The target was a bacterial PIN domain-containing protein: MRVLIDTHVFIWWTSDVKKLSSRVHDLLLNPSTEAILSMVSIWEMQIKLSLGKLQFRTALSELVDDEINRNRIELLPLSLSHIYALSNLPNHHRDPFDRILIAQSMDEDLQILSIDEKFDAYGVKRLW

The starting nanobody was: QVQLQESGGGLVQAGGSLRLSCAASGSTFSIYRMGWYRQAPGKQRELVAVINSRGTYYADSVKGRFTISRDNAKNTVYLQMDSLRPEDTAVYYCNALGSGRTGPDYWGQGTQVTVSS

A model of the two together, with the target as the first chain:
Amino acid sequence: MRVLIDTHVFIWWTSDVKKLSSRVHDLLLNPSTEAILSMVSIWEMQIKLSLGKLQFRTALSELVDDEINRNRIELLPLSLSHIYALSNLPNHHRDPFDRILIAQSMDEDLQILSIDEKFDAYGVKRLW
Amino acid sequence: QVQLQESGGGLVQAGGSLRLSCAASGSTFSIYRMGWYRQAPGKQRELVAVINSRGTYYADSVKGRFTISRDNAKNTVYLQMDSLRPEDTAVYYCNALGSGRTGPDYWGQGTQVTVSS
């Protein structure tokens, strides 16, 4: 099962697993799950760190490298097809990072792990 | 290098219990996840349970009956198997996943569990 992780799910997976639903926690622990982290989420975290709105115990680069290596999380690069897919999205969200994650989910035909029920308005398959 | 040694297998009546142990030795600091797999005759090896720093996961067929735990001081993982059924009969393998994208999987030699009706 291939799933796209939203930014908050990654943050909670790495720092506070108790904030994950039992369903999402089990999916990320299951060895058969192919968890995918977008480079857009890494970009968002880097911005939040620079603004002081996010803190980690280690450098973000070390955290991401550890999770990729330990959990074998797949990285999803941003492509032009992902960017152009934004033009098909209705204007339900203001957050540009959420919008590109939704566009990636639709373009790649991926289910997305997210607590945010607003994603349902786009018709993406959201798991929580 | 990591070496895994299972113990605790044997013959047990249906409804009974067994506790499997898996001792890890060698470069154990590189282990990300440990777990148990099993293989019944004529079937493919299947996941039973895994444990890492973030929690435990169980296959549906054993959930509620089996419990995985670890003792970090001894580098040992345990599988407590309760309410055993004849379909639990298999060779049980300890598995350790090494850190890194290309890190090796380590396997024990297996221990036989036989559940008689």
């Amino acid at each position: 099962m291939r799933v796209l992780i939203d930014t908050h799910v990654f943050i909670w997976w790495t720092s506070d697993v108790k904030k994950l639903s039992s369903r999402v926690h089990d999916l990320l622990l299951n060895p058969s799950t192919e968890a995918i982290l977008s480079m857009v989420s890494i970009w968002e975290m880097q911005i939040k760190l620079s603004l002081g709105k996010l803190q980690f115990r280690t450098a973000l680069s070390e955290l991401v490298d550890d999770e990729i290596n330990r959990n074998r999380i797949e990285l999803l690069p941003l492509s032009l097809s992902h960017i152009y897919a934004l033009s098909n999205l209705p204007n339900h969200h203001r957050d540009p990072f959420d919008r590109i994650l939704i566009a990636q989910s639709m373009d790649e035909d991926l289910q997305i792990l997210s607590i945010d029920e607003k994603f349902d308005a786009y018709g993406v398959k959201r798991l929580w | 290098q990591v070496q895994l040694q299972e113990s605790g297998g044997g013959l047990v009546q249906a409804g009974g219990s067994l506790r499997l142990s898996c001792a890890a030795s060698g470069s154990t600091f590189s282990i990300y996840r440990m777990g148990w797999y099993r293989q019944a005759p004529g079937k493919q090896r299947e996941l039973v349970a895994v444990i890492n720093s973030r929690g435990t996961y169980y296959a549906d067929s054993v959930k509620g009956r089996f419990t995985i735990s670890r003792d970090n001081a001894k580098n040992t993982v345990y599988l407590q198997m309760d309410s055993l059924r004849p379909e639990d009969t298999a060779v049980y393998y300890c598995n350790a996943l090494g850190s890194g994208r290309t890190g090796p999987d380590y396997w024990g030699q297996g221990t036989q569990v036989t559940v008689s009706s």

All structures and outcomes described here are computed predictions, and none was measured experimentally.

The first variant, Tyr32→Met + Asn52→Lys + Gly103→Arg, was expected to be a much weaker binder than the starting design, which remained the template. Binder Tyr32 had rested against target Arg70 and hydrogen-bonded to Asn71, Asn52 had only grazed target Leu29, and the Gly103 backbone had bonded to target Arg72. The variant could not be placed reliably on the target, so the loss could not be traced to any one mutation.

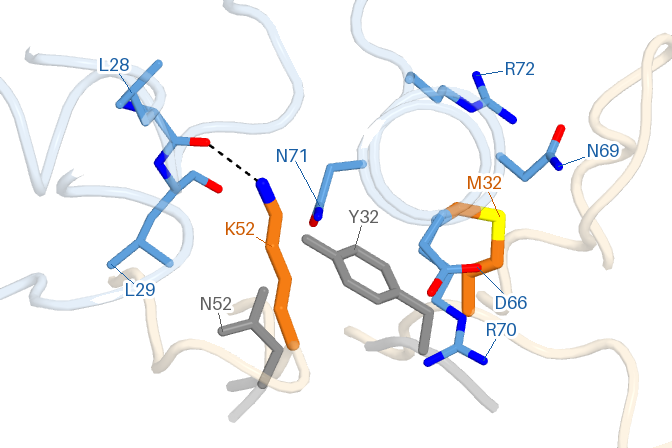
Tyr32→Met and Asn52→Lys near target Leu29, Arg70 and Asn71, with old side chains in gray, new ones in orange and target residues in blue. Each close-up shows one of several predicted models, with close polar atoms joined by dashes; the text counts only contacts that most of the models share.

Arg33→Met + Tyr57→Phe + Ser99→Pro was expected to be a stronger binder and became the template. In CDR1, Met33 lay against target Leu29, whereas arginine had met Pro31. In CDR2, Phe57 stayed against target Asp26 and Asn30 but, lacking the hydroxyl, lost the hydrogen bond to Asn30. Pro99 made only light contact and may have stiffened CDR3, where Arg101 gained a salt bridge to target Glu74. The individual contributions could not be separated.

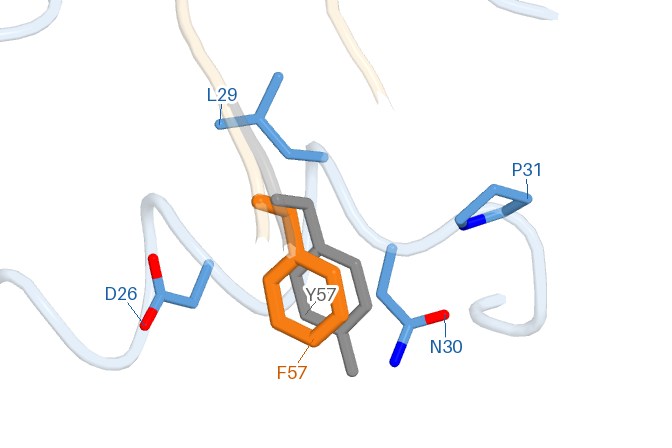
Tyr57→Phe beside target Asp26, Leu29, Asn30 and Pro31.

Thr56→Ala was also expected to give a stronger binder and was carried forward. This CDR2 position only skimmed target Leu29 with either side chain, and binder Tyr32 lost its contact with target Arg70. The contacts did not explain the gain, although a smaller residue may have suited the local backbone better.

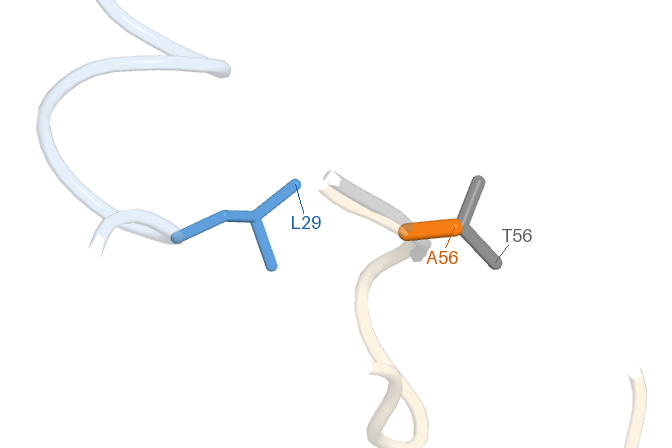
Thr56→Ala next to target Leu29.

With Ala56→Tyr, the nanobody was expected to be a far weaker binder, so alanine was kept. The ring added no substantial contact with target Leu29. Elsewhere, binder Arg54 lost contact with target Val17, Lys63 lost a salt bridge to target Asp26, and Arg101 came off target Arg72. Bulk at position 56 may therefore have disturbed the seating of the binder.

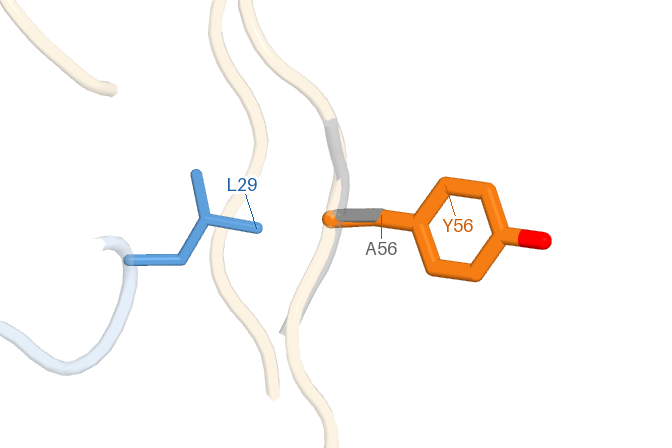
Ala56→Tyr next to target Leu29.

A much weaker binder was expected from Phe57→Glu + Gly98→Asn + Gly103→Arg, and the template was unchanged. Phe57 had covered target Asp26, Leu29 and Asn30, and both CDR3 glycines had bonded to target Arg72 through their backbones. No dependable complex was obtained for the variant. Repulsion of Glu57 by target Asp26, or of Arg103 by target Arg72, was plausible but unconfirmed.

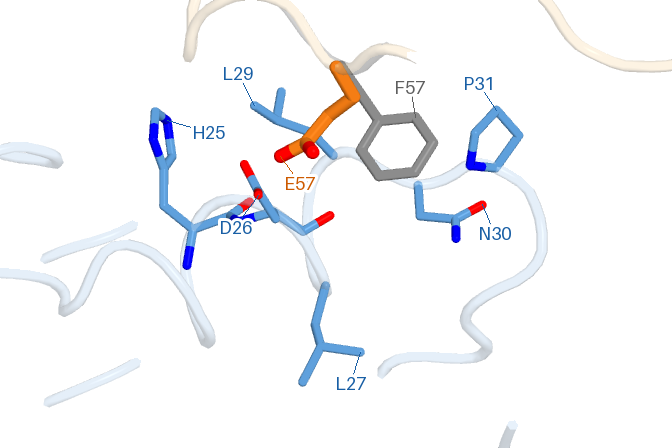
Phe57→Glu near target Asp26, Leu29 and Asn30, with the variant superimposed on the earlier design's pose.

Gly98→Glu alone was expected to produce a much weaker binder and was dropped. The backbone hydrogen bond to target Arg72 survived, but the new carboxylate formed no salt bridge with it. Binder Arg101 lost its packing against that arginine, while Tyr32 regained target Arg70. These modest changes hardly accounted for the loss, suggesting that the loop depended on the small size or flexibility of glycine.

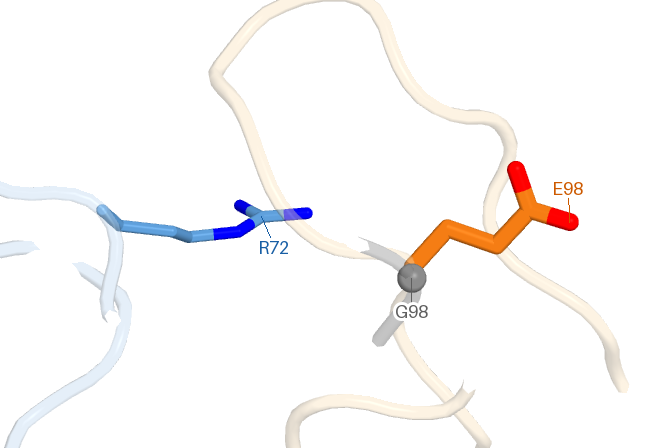
Gly98→Glu beside target Arg72.

The Gly100→Ile variant was likewise expected to be a far weaker binder and was not retained. The glycine backbone had hydrogen-bonded to the backbones of target Asn69 and Arg70, and also to Arg72. Isoleucine instead lay against target Arg72 and Glu74, while binder Met33 lost target Leu29 and Pro99 shifted from target Arg70 to Asn69. A branched hydrocarbon among charged residues was probably a poor exchange for those hydrogen bonds.

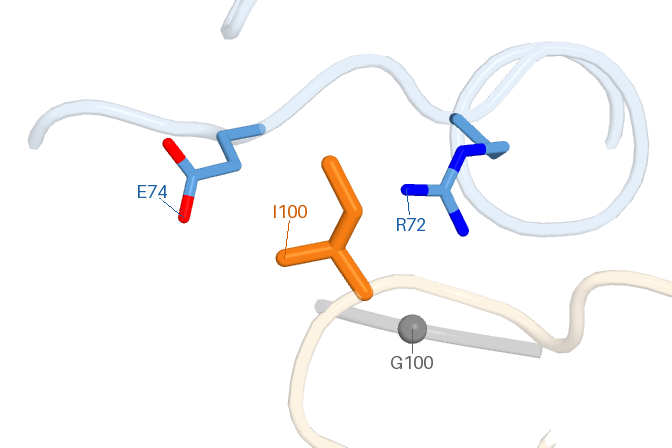
Gly100→Ile near target Arg72 and Glu74, with the old binder superimposed on the new pose.

The reversion Met33→Arg was expected to yield a stronger binder, which became the template. The side chain moved from target Leu29 back to Pro31. Neighboring Tyr32 recovered its original contacts with target Arg70 and Asn71 while leaving Arg72, and binder Arg54 gained target Thr14. Because arginine was favored in this direct comparison, the earlier gain that included Met33 may have come from Phe57 or Pro99.

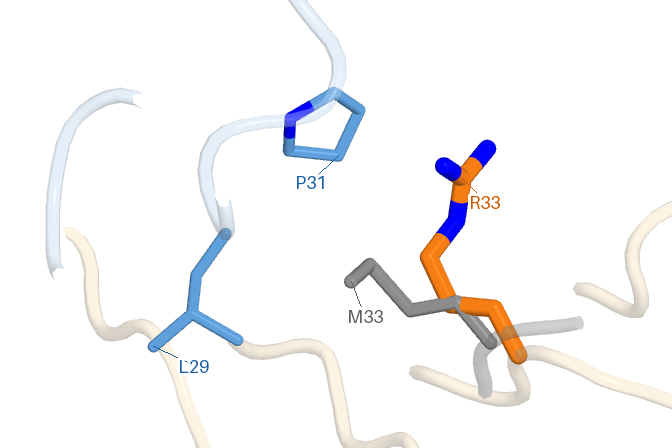
Met33→Arg with target Leu29 and Pro31.

Tyr32→Gln + Leu97→Lys + Gly100→Asn was expected to be a much weaker binder and was discarded. Gln32 still reached target Arg70 but no longer bonded to Asn71, and Asn100 merely brushed target Asn69. Where Leu97 had packed against target Arg72, lysine brought a positive charge close to it. The backbone bonds from binder positions 98, 100 and 103 to that arginine all disappeared, consistent with repulsion, although the effect of Lys97 was not isolated.

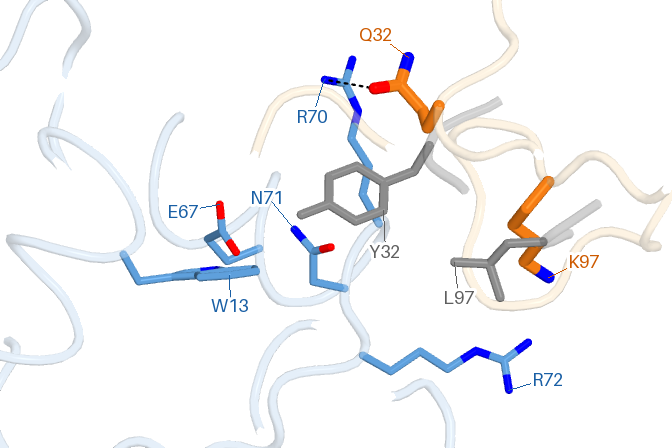
Tyr32→Gln and Leu97→Lys near target Arg70, Asn71 and Arg72.

A stronger binder was expected from Phe29→Ser + Arg33→Met + Gly100→Arg, which was adopted as the template. Binder position 29, in CDR1, made no consistent target contact before or after. Met33 returned to target Leu29, and Arg100 lay along target Asn69 and hydrogen-bonded to it, replacing the backbone bonds of glycine. Binder Leu97 gained target Pro31 and Pro99 gained target Arg70, although Tyr32 lost its bond to target Asn71. Unlike isoleucine, arginine has a polar tip, which may explain its acceptance at position 100, but no single mutation could be credited with the gain.

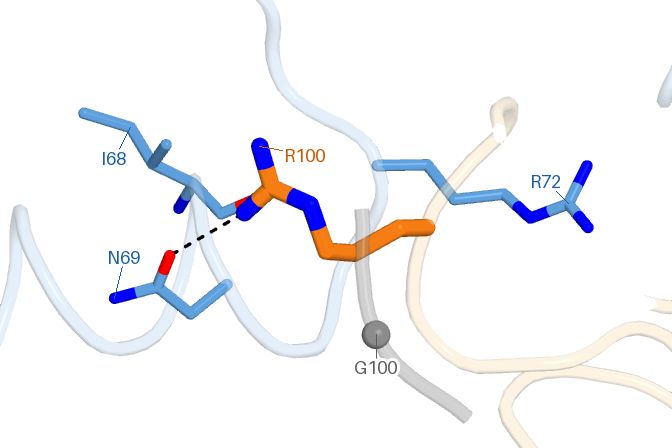
Gly100→Arg near target Ile68, Asn69 and Arg72, with the old binder superimposed on the new pose.

Tyr32→Leu + Ala56→Ile + Pro99→Thr was expected to make a far weaker binder, leaving the template in place. Leu32 contacted target Arg70, Asn71 and Arg72, and Ile56 remained marginal to target Leu29. Thr99 lost the packing on target Arg70 and the backbone bond to Arg72 that proline had provided. Binder Arg100 also lost its bond to target Asn69. A looser CDR3 or renewed bulk at position 56 could have contributed.

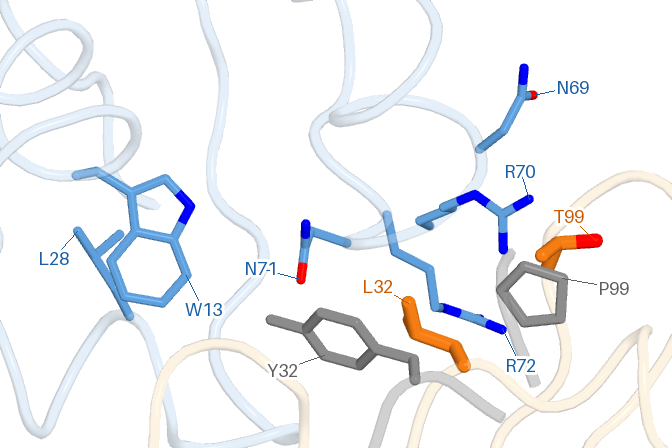
Tyr32→Leu and Pro99→Thr near target Asn69, Arg70, Asn71 and Arg72.

The variant Tyr32→His + Arg54→Lys + Arg100→Asn was expected to be a much weaker binder and was set aside. His32 added hydrogen bonds to target Asn71 and the Arg70 backbone. In CDR2, Lys54 preserved the contacts with target Trp13 and His25 and the salt bridge to Glu67, but lost Val17. Asn100 exchanged the contacts with target Asn69 for a backbone bond to Arg72, and framework Leu47 left target Pro31. The new hydrogen bonds apparently did not make up for the lost packing.

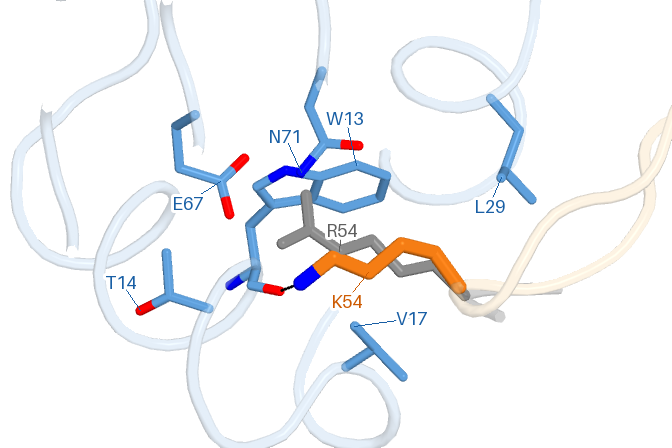
Arg54→Lys among target Trp13, Thr14, Val17 and Glu67.

For Arg54→Leu + Leu97→Trp + Arg101→Glu, a much weaker binder was again expected, and the template stood. Leu54 still touched target Trp13 and Val17 but could form neither the salt bridge to Glu67 nor the bond to the Trp13 backbone. Trp97 extended its packing to target Asn71. Binder Arg101 had bonded to the backbones of target Pro31 and Thr33 and rested on Glu34 and Arg72, whereas glutamate only grazed target Asn69. Losing the polar contacts of these arginines probably outweighed the added aromatic surface.

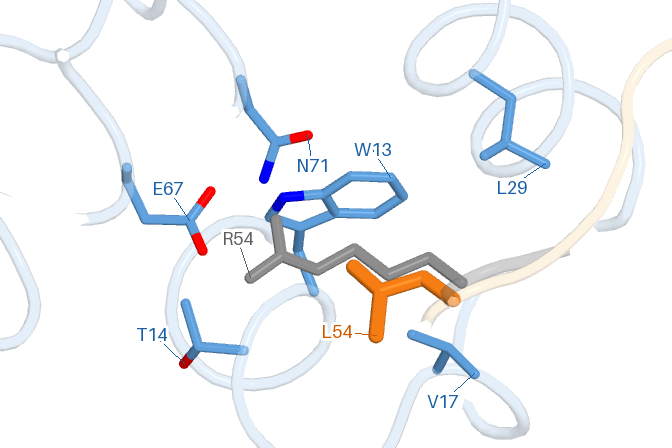
Arg54→Leu among target Trp13, Thr14, Val17 and Glu67.

Leu97→Gln + Pro99→Lys + Arg101→Lys was expected to be a far weaker binder and was not kept. Gln97 retained little of the leucine's contact with target Pro31 and Arg72, and Lys99 placed a positive charge beside target Arg70. Lys101 formed a salt bridge to target Glu74 but gave up the bonds to the Pro31 and Thr33 backbones. Binder Arg100 also lost its bond to target Asn69, suggesting a poorer fit across CDR3.

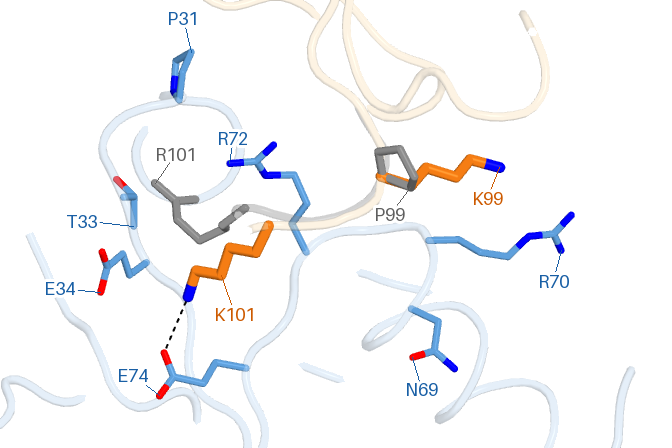
Arg101→Lys and Pro99→Lys near target Pro31, Thr33, Arg70 and Glu74.

Phe57→Arg was expected to give a binder of about equal strength, so the template kept phenylalanine. Arginine covered the same target residues, Asp26, Leu29 and Asn30, and added a salt bridge to Asp26 and a hydrogen bond to its backbone. The cost of desolvating and ordering a flexible, charged side chain may have offset these additions.

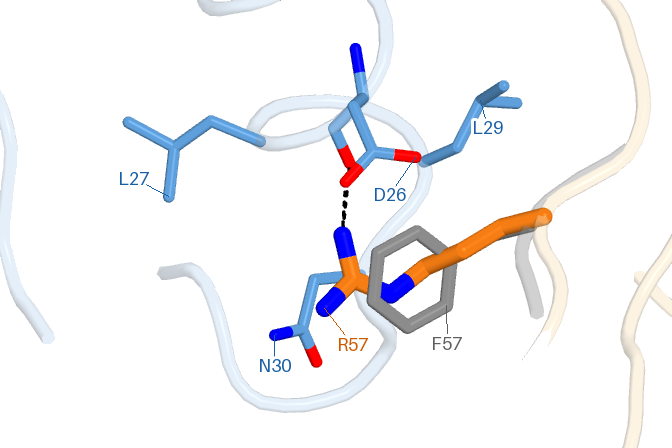
Phe57→Arg beside target Asp26, Leu29 and Asn30.

The best design overall carried Phe29→Ser + Arg33→Met + Thr56→Ala + Tyr57→Phe + Ser99→Pro + Gly100→Arg. It was expected to be a much stronger binder than the starting nanobody, and its interface was modelled with confidence.

Its sequence was: QVQLQESGGGLVQAGGSLRLSCAASGSTSSIYMMGWYRQAPGKQRELVAVINSRGAFYADSVKGRFTISRDNAKNTVYLQMDSLRPEDTAVYYCNALGPRRTGPDYWGQGTQVTVSS

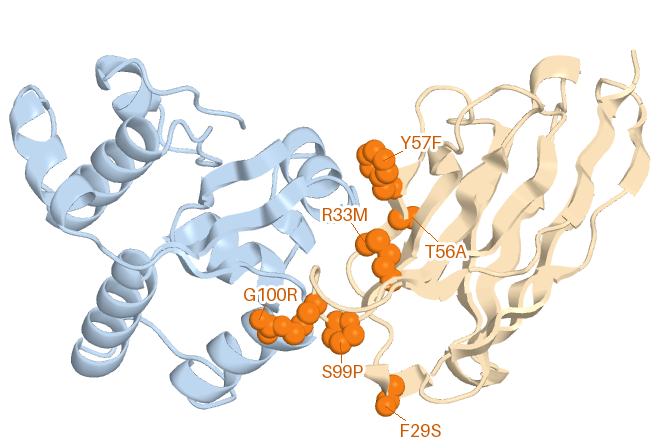
The final complex, with the target in pale blue, the binder in pale orange and side chains that differ from the start as orange spheres.

Taken together, the predictions favored a binder that engaged the target's Asn69–Arg72 segment through Tyr32 and CDR3. The preferred CDR3 combined nonpolar Leu97, Gly98 and Pro99 with backbones bonded to target Arg72, and acidic Asp105 paired with the same arginine. Long hydrogen-bond donors completed it, with Arg100 reaching target Asn69 and Arg101 the backbones of target Pro31 and Thr33. In CDR2, the predictions favored Arg54 against target Trp13, Val17 and Glu67, a small residue at 56, and either phenylalanine or arginine at 57 to cover target Asp26, Leu29 and Asn30. Nonpolar Leu47 and Val50 met target Pro31, and binder position 33 accepted methionine or arginine, with arginine preferred in the only direct comparison.

The clearest changes to avoid, each predicted to weaken binding on its own, were tyrosine at binder position 56, glutamate at 98 and isoleucine at 100. Positive charge at 97, 99 or 103, an acid at 57, and replacement of Tyr32, Arg54 or Arg101 were also disfavored, though less certainly, because they were examined only in combinations.